A tryptophan set in a helix is the landmark of this site, a broad aromatic surface with charged and polar neighbors. It belongs to the target, a DUF309 domain-containing protein from Planctomycetota, and facing it is a helical minibinder of 66 residues. Every complex described here is a model, and every binding outcome is a prediction drawn from those models, with nothing measured.

Target sequence: MCVADNPESGVVMGDPHALEGHSNEQLWQESLESFNTGDYFMTHEYLEELWRRHDGELSKFYQGLLQAAVSLYHYGNGNFHGAKLLARQSTAMLSKLPAGFHGIDLDRFRQEYARLMAPVLEPAPNLKPLAPDEAPRLHPA

Starting binder sequence: MTKEERVLRSLRNPKTRRKASESPGIQLQFAILYISMGNISDKEAAEALGIDYERFLELKKKAEEQ

Co-folded model of the target and the binder:
């Protein structure tokens, strides 16, 4: 039973598209799929719900991936400074976690993400928004 | 409602608001989004984040640095 339908005392209104009824496993699989297809807005929605539900290392993992997705969202929209700041946050958050955390080859992701974001962190002249075929992927461990 | 406005509405969830208040990285993320939108006052942004105005101005300055 991984349905997220727990009563949240004090929640005044729900979004009709809220993910509260989705299980943790559903949210996680949806986040992997959306990340790997470049839908960073939806990735953010799924990972934020997971981040909200968890504490400790798992919450930090979800936050790190969440911020990576948002950085890529901004990079795709040409907000390079915002992308830079969030890439630094994501990198710092994920660097503290084990290489195979939560069934993900996190070493591979950290390396691929760092390579992709290098021109955002130390901007090259004529930096272009992120192209879809250049995006990083999350791979199973 | 825009995708960005949907994200900012997530702060109306008390659990999200509480966890965000404990995470400077998440606060910065929302500040960057508010600035990129360009359609909300600094005071409204601070209220939405649940932080004082001076703290929001610090985040805004950081988000606008090169």
């Amino acid at each position: 039973m991984c349905v997220a339908d727990n009563p949240e005392s004090g929640v005044v209104m729900g979004d009709p598209h809220a993910l509260e009824g989705h299980s943790n496993e559903q949210l996680w699989q949806e986040s992997l799929e959306s990340f790997n297809t470049g839908d960073y807005f939806m990735t953010h929605e799924y990972l934020e719900e997971l981040w909200r539900r968890h504490d400790g290392e798992l919450s930090k993992f979800y936050q790190g991936l969440l911020q990576a997705a948002v950085s890529l969202y901004h990079y795709g929209n040409g907000n390079f400074h915002g992308a830079k700041l969030l890439a630094r946050q994501s990198t710092a958050m994920l660097s503290k976690l084990p290489a195979g955390f939560h069934g993900i080859d996190l070493d591979r992701f950290r390396q691929e993400y760092a390579r992709l974001m290098a021109p955002v962190l130390e901007p090259a002249p004529n930096l272009k928004p992120l192209a879809p075929d250049e995006a990083p992927r999350l791979h199973p461990a | 409602m825009t995708k960005e406005e949907r994200v900012l509405r997530s702060l109306r969830n008390p659990k999200t608001r509480r966890k965000a208040s404990e995470s400077p990285g998440i606060q910065l993320q929302f500040a960057i989004l508010y600035i990129s939108m360009g359609n909300i006052s600094d005071k409204e942004a601070a209220e939405a984040l649940g932080i004082d105005y001076e703290r929001f101005l610090e985040l805004k300055k950081k988000a606008e640095e090169q």

In the starting model, the binder's K19 and I26 rest on that tryptophan, the target's W51. Binder helix 1 lies against the target's F41, E45 and E48, helix 3 runs past the target's Q67, V70, L85 and L86, and the binder's C-terminal end reaches the target's H81. This design is the current lead at the outset, and each mutation is made in the binder.

The first variant combines N13H and L28P, and its predicted binding places it below the current lead. In the lead, the binder's loop residue N13 only grazes the target's R52, and L28 in helix 3 only grazes the target's L85 and Q89. The variant has no reliable placement on the target, so there are no new contacts to read. Proline is the natural suspect, since it lacks the backbone NH that a helix needs, but the pair does not separate the two mutations.

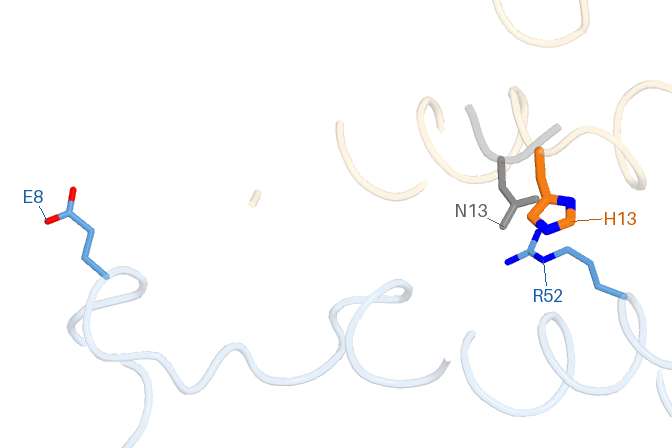
N13H beside the target's E8 and R52, with the old side chain in gray, the new one in orange and target residues in blue. Only one of the repeated predictions is pictured each time, with dashes for its possible hydrogen bonds; a bond that most other predictions lack is treated as absent in the text.

The complex formed with K19R, F30M and S36M is predicted to be looser than with the current lead. The binder's K19, in helix 2, packs against the target's W51 and R52 and hydrogen bonds to S59 and to the backbone of W51 and H54. The binder's F30 and S36, in helix 3, make only glancing contact. The model cannot settle on a pose for the variant. Arginine keeps the charge, but its wide, flat tip may not fit where lysine's compact amine does, although either methionine could also be responsible.

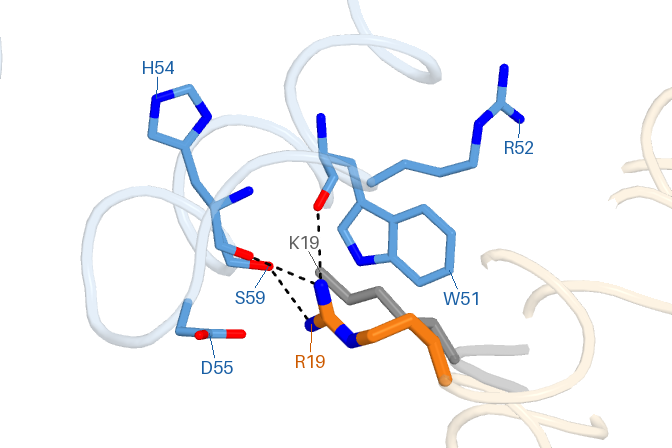
K19R with the target's W51, R52, H54, D55 and S59.

Introduce K3L, E4F and E65L, and the prediction is a steep decline in binding. In binder helix 1, K3 lies on the target's F41 and E4 has no lasting contact, while E65 in helix 5 just brushes the target's H81. No dependable pose emerges. Three charged side chains become hydrophobic at once, which could disturb the binder's surface or its helices, but the old contacts do not identify a cause.

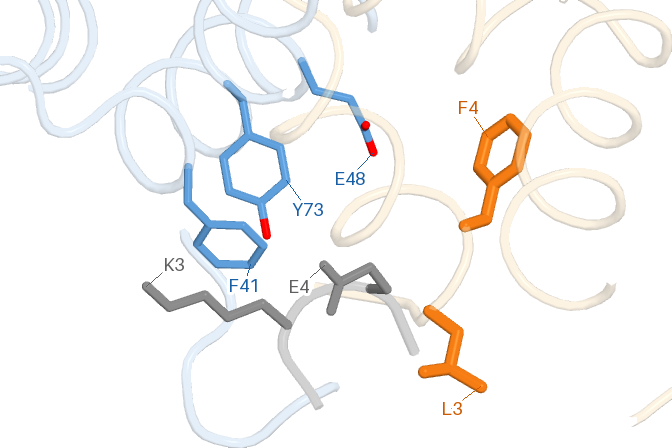
K3L and E4F laid onto the earlier design's pose, near the target's F41, E48 and Y73.

In this model, N13H, I26V and M37F together appear to leave the binder better at binding the target. H13 packs on the target's R52, which asparagine hardly reached, and hydrogen bonds to the target's E20. The shorter V26 keeps the target's W51 but lets go of Q63. At position 37 in helix 3, methionine had no stable partner, whereas phenylalanine packs on the target's F41 and Y73, plausibly a good match of ring against rings. The pose shifts, bringing the binder's F30 onto W51 and its Q29 into a hydrogen bond with Q63. No single mutation can take the credit, though the presence of N13H here adds to the suspicion of the earlier proline. All three carry forward in the current lead.

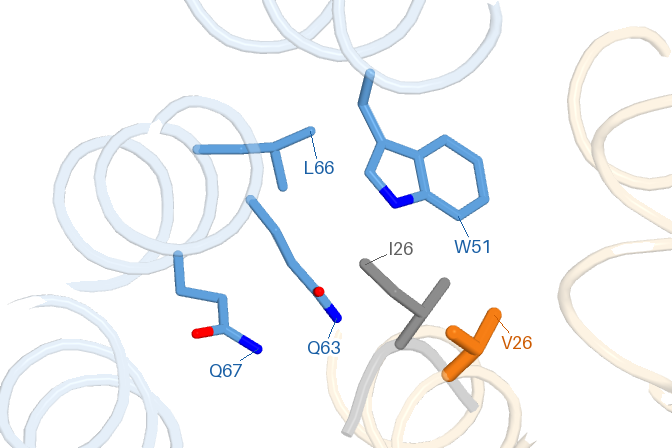
I26V with the target's W51, Q63, L66 and Q67.

Predicted binding for Q29S with I32T, both in helix 3, places the variant above the current lead. The binder's Q29 packed on and hydrogen bonded to the target's Q63, and serine bonds to the target's Q67 instead. T32 retains isoleucine's packing on the target's L85, L86 and Q89 and adds a hydrogen bond to Q89. Threonine seems suited to this mixed surface, offering a methyl group for the leucines and a hydroxyl for the amide. Elsewhere, the binder's E64 gains a hydrogen bond to the target's H81, and its K19 loses a salt bridge to the target's D55. Both mutations are kept, with their separate contributions unknown.

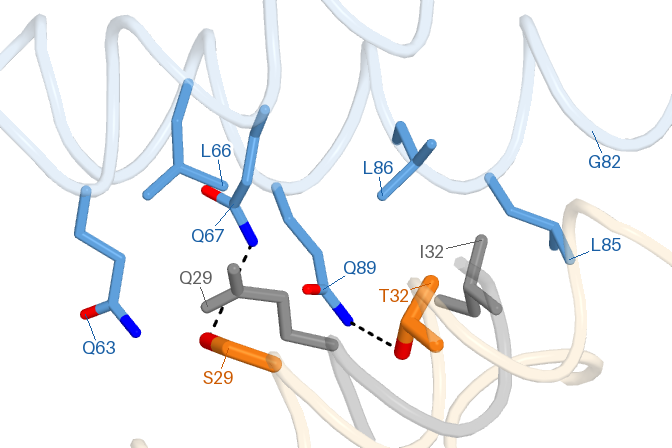
I32T and Q29S with the target's Q63, Q67, L85, L86 and Q89.

With R6Y, F30L and Q66I, the modeled complex is likely no tighter or looser than with the current lead. In helix 1, tyrosine gives up arginine's salt bridge to the target's E45 but spreads over the target's G14, D15, P16, F41, H44 and E45. L30 stays on the target's W51 and loses E48. At the binder's C-terminus, I66 packs on the target's R88 where Q66 made a backbone hydrogen bond. Added packing may be offsetting lost polar contacts, and the lead is unchanged.

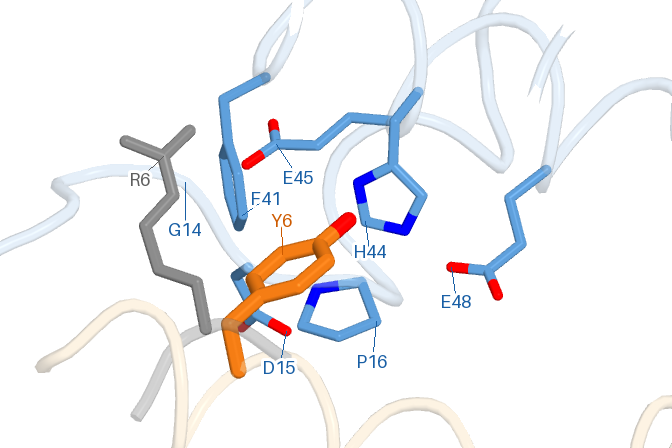
R6Y with the target's G14, D15, P16, F41, H44, E45 and E48.

Make E64D alone and what follows is a large predicted drop in binding. The binder's E64, in helix 5, hydrogen bonds to the target's H81 and packs on its L85. Aspartate carries the same charge on a chain one methylene shorter, and it scarcely reaches H81. The likely lesson is that this position depends on reach, which charge alone cannot supply.

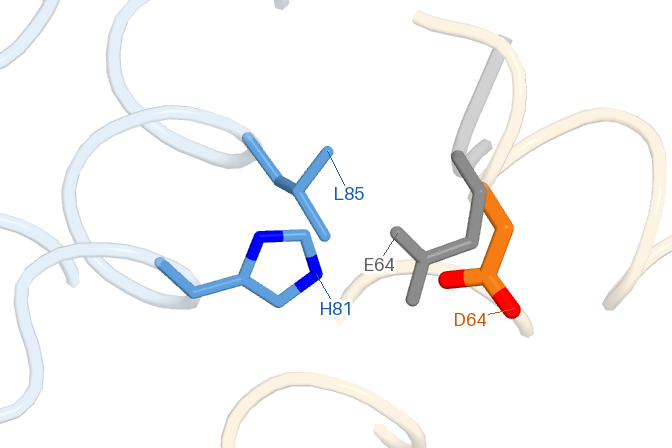
E64D with the target's H81 and L85.

F37L appears, in the model, to leave the binder much worse at binding the target. By now the binder's F37 packs among the target's F41, V70, Y73 and H74, and leucine holds on to F41 only. The pose shifts, and the binder's T32 loses the target's Q89 while its K3 loses Y73. This single mutation isolates position 37 and suggests that the broad ring both fills an aromatic patch and steadies the placement of helix 3.

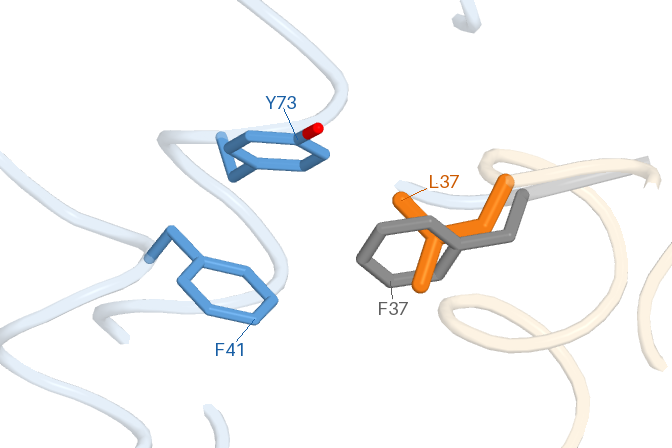
F37L near the target's F41 and Y73, with the old binder laid onto the new pose.

The prediction for V26I, S29E and Q66L puts the variant far below the current lead. I26 adds the target's Q63 to its contact with W51. E29 replaces serine's hydrogen bond to the target's Q67 with one to H44, and packs on the target's L66, V70 and L86. The binder's own L66 loses the backbone hydrogen bond to the target's R88. The pose moves, pulling the binder's T16 and F30 off W51 and breaking the bond from its T32 to Q89. A carboxylate among hydrophobic side chains is costly to strip of water, so S29E is a plausible, unconfirmed cause.

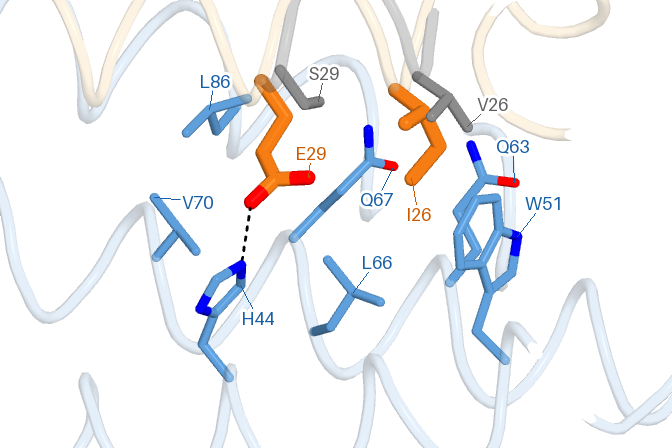
S29E and V26I with the target's H44, W51, Q63, L66, V70 and L86, the old binder laid onto the new pose.

The complex bearing A63R is expected to be far looser than that of the current lead. The binder's A63, in helix 5, makes only faint contact with the target's L85 and R88, and with arginine there the model finds no trustworthy pose. A long cationic side chain could be repelled by R88 or could crowd the binder's own helices. Light contact evidently does not make a position free to change.

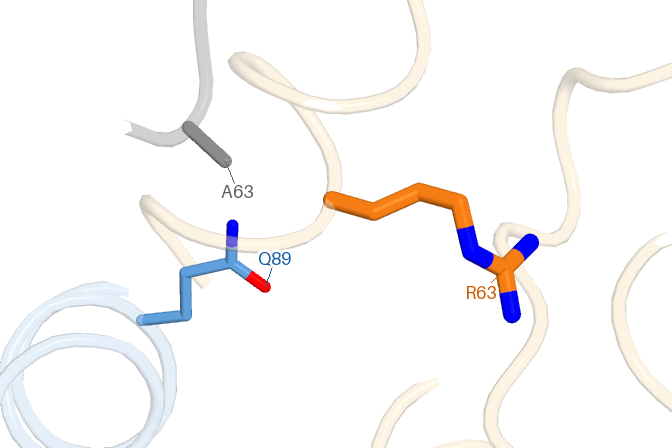
A63R laid onto the earlier design's pose, near the target's Q89.

Bring in L28S and E64Y, and the computed result is a sharp fall in binding. The binder's L28 only skims the target's Q89, whereas its E64 bonds to the target's H81 and lies on L85. The variant's placement is too uncertain to yield contacts. Losing the glutamate fits the outcome with E64D, though serine, a poorer helix former than leucine, may contribute.

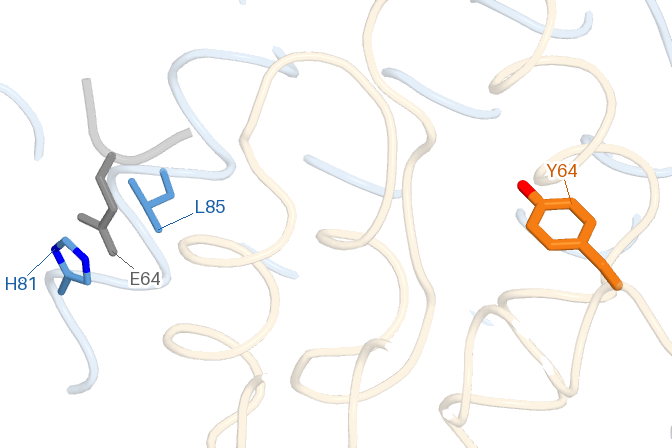
E64Y laid onto the earlier design's pose, near the target's H81 and L85.

Modeled on its own, K3I appears to make the binder better at binding the target. Lysine at this helix 1 position packed on the target's F41 and Y73, and isoleucine keeps both and adds Y40. A branched hydrocarbon probably suits these rings better than a flexible chain with a charged tip. The binder's R6 also gains a salt bridge to the target's E48. The bond from the binder's S29 to the target's Q67 disappears, so it seems dispensable. The outcome also argues against blaming the earlier K3L combination simply on a hydrophobic residue at position 3. K3I joins the current lead.

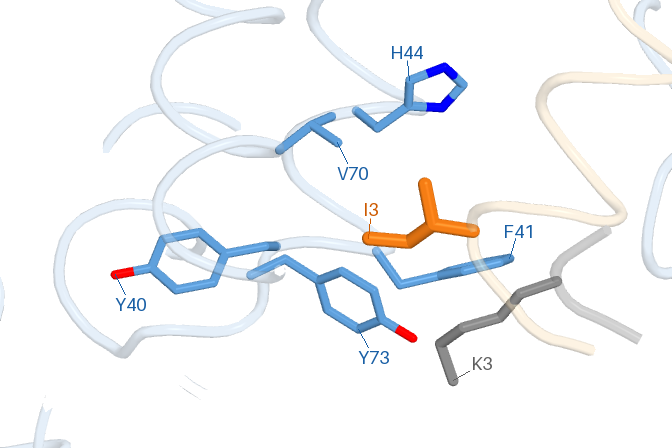
K3I with the target's Y40, F41, H44, V70 and Y73.

Predicted binding with I3R and R6K falls far below that of the current lead. R3 stays on the target's F41 and Y73, even hydrogen bonding to Y73, but loses Y40. The binder's R6 packed on the target's G14, P16, F41 and E45 and formed salt bridges with E45 and E48, and lysine retains only F41. Since tyrosine was tolerated at position 6 in an earlier combination, the loss of broad packing may matter as much as the salt bridges. Restoring a charge at position 3 may also cost something.

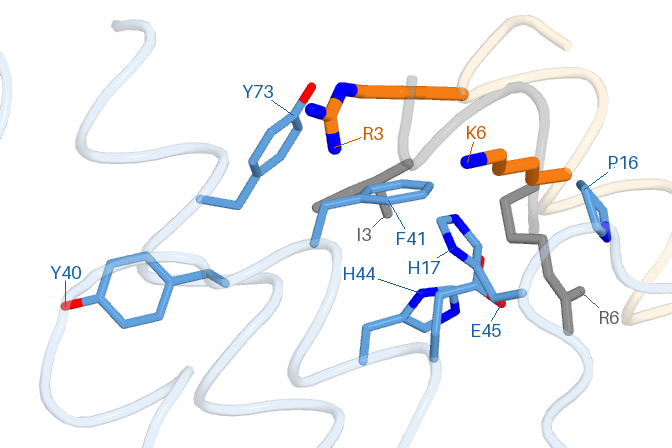
R6K and I3R with the target's P16, Y40, F41, H44, E45 and Y73.

The complex with S21Q is predicted to be about as tight as with the current lead. Neither serine nor glutamine at this helix 2 position keeps any contact with the target, consistent with a neutral exchange of polar residues away from the interface. S21 stays.

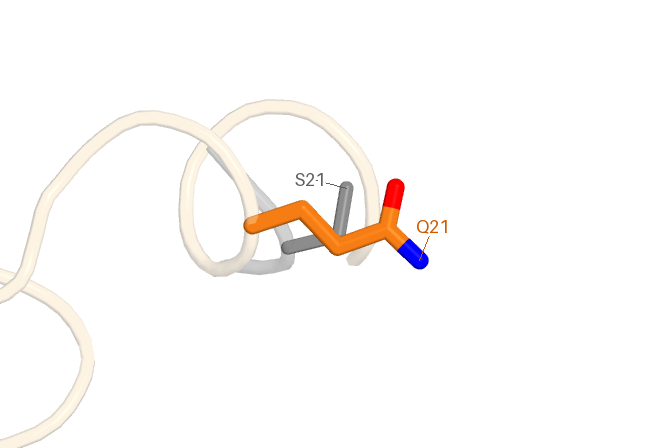
S21Q, with no target residue close enough to be drawn.

Introduce A20Y, L28F and N39G, and the prediction shows no real shift in binding. Binder positions 20, in helix 2, and 39, in a loop, have no consistent target contact before or after. F28 packs on the target's Q89, which leucine only skimmed, and the binder's I3 and Q66 gain packing on the target's H44 and R88, respectively. The added contacts bring no clear net benefit, and the lead stands.

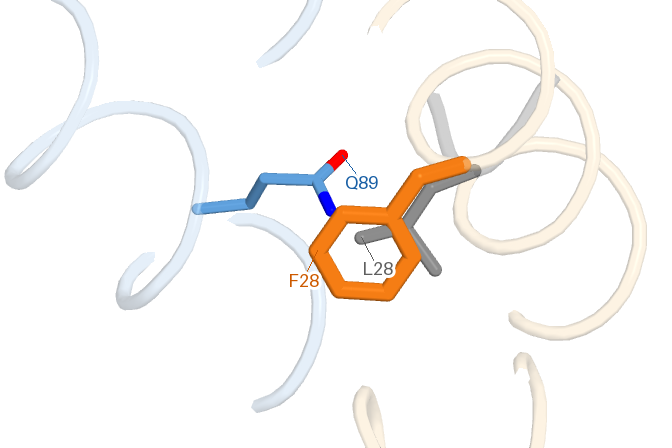
L28F with the target's Q89.

In the model, A20Y, L28F and Y34V appear to leave the binder better at binding the target. F28 again lies on the target's Q89, while Y20 and position 34 in helix 3, old or new, make no sustained target contact. The binder's E64 gains a backbone hydrogen bond to the target's R88, its I3 trades the target's Y40 for H44, and its R6 loses both the salt bridge to E48 and an unfavorable approach to R52. Comparison with the previous variant suggests that Y34V helps indirectly or that N39G was masking a gain, and the contacts do not say which. All three mutations pass into the current lead.

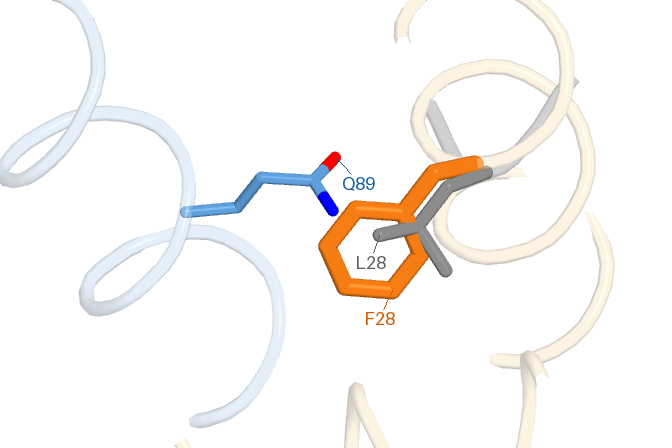
L28F with the target's Q89.

The prediction for S36F with E64K places the variant far below the current lead. The binder's S36 now nestles against the target's H74, G82 and L86, hydrogen bonding to H74 and, through the backbone, to N79. Its E64 bonds to the target's H81 and R88. The variant has no credible pose. Phenylalanine is probably too large for the space beside G82, and lysine reverses the charge near R88, so either could account for the outcome.

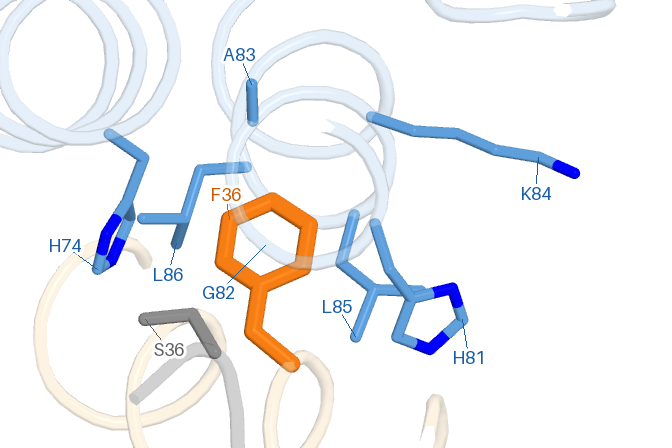
S36F laid onto the earlier design's pose, near the target's H74, H81, G82, L85 and L86.

The best design overall carries K3I, N13H, A20Y, I26V, L28F, Q29S, I32T, Y34V and M37F. It is predicted to bind far better than the starting design, and its interface is modeled with confidence.

Final binder sequence: MTIEERVLRSLRHPKTRRKYSESPGVQFSFATLVISFGNISDKEAAEALGIDYERFLELKKKAEEQ

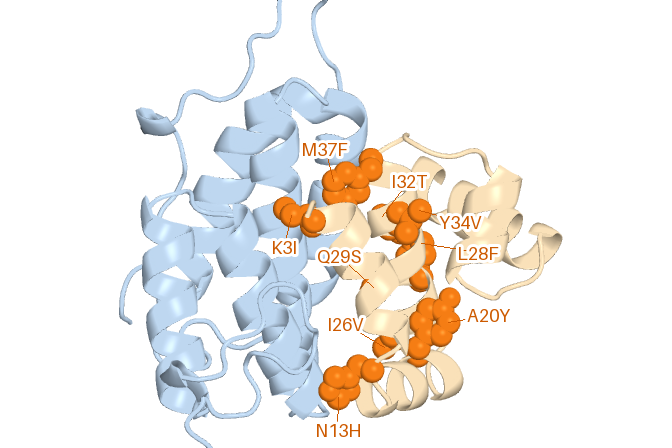
The whole final complex, with the target in pale blue, the binder in pale orange and the side chains that differ from the start as orange spheres.

The predictions favor a binder that covers the target's aromatic and hydrophobic patch around F41, V70, Y73 and H74, with a branched hydrophobic side chain at binder position 3 and a full aromatic ring at 37. They favor a glutamate at binder position 64, long enough to reach the target's H81, and a small residue, alanine, beside it at 63. These preferences rest on single mutations and are the firmest.

Evidence from combined mutations is less certain. Around the target's W51 and R52, the favored binder has H13, the lysine at 19 with its hydrogen bonds, and hydrophobic side chains at 26 and 30. Along helix 3 it has small hydroxyl-bearing residues at 29, 32 and 36, with T32 meeting both the target's leucines and its Q89. Binder position 6 appears to prefer a large, flat-ended side chain, such as arginine or tyrosine, across the target's F41 and E45.

The predictions disfavor shortening the binder's F37 or E64 and placing arginine at 63. More tentatively, they disfavor proline within helix 3, bulk at 36, a carboxylate at 29, and exchanging lysine and arginine at 6 or 19 on the assumption that equal charge means equal fit.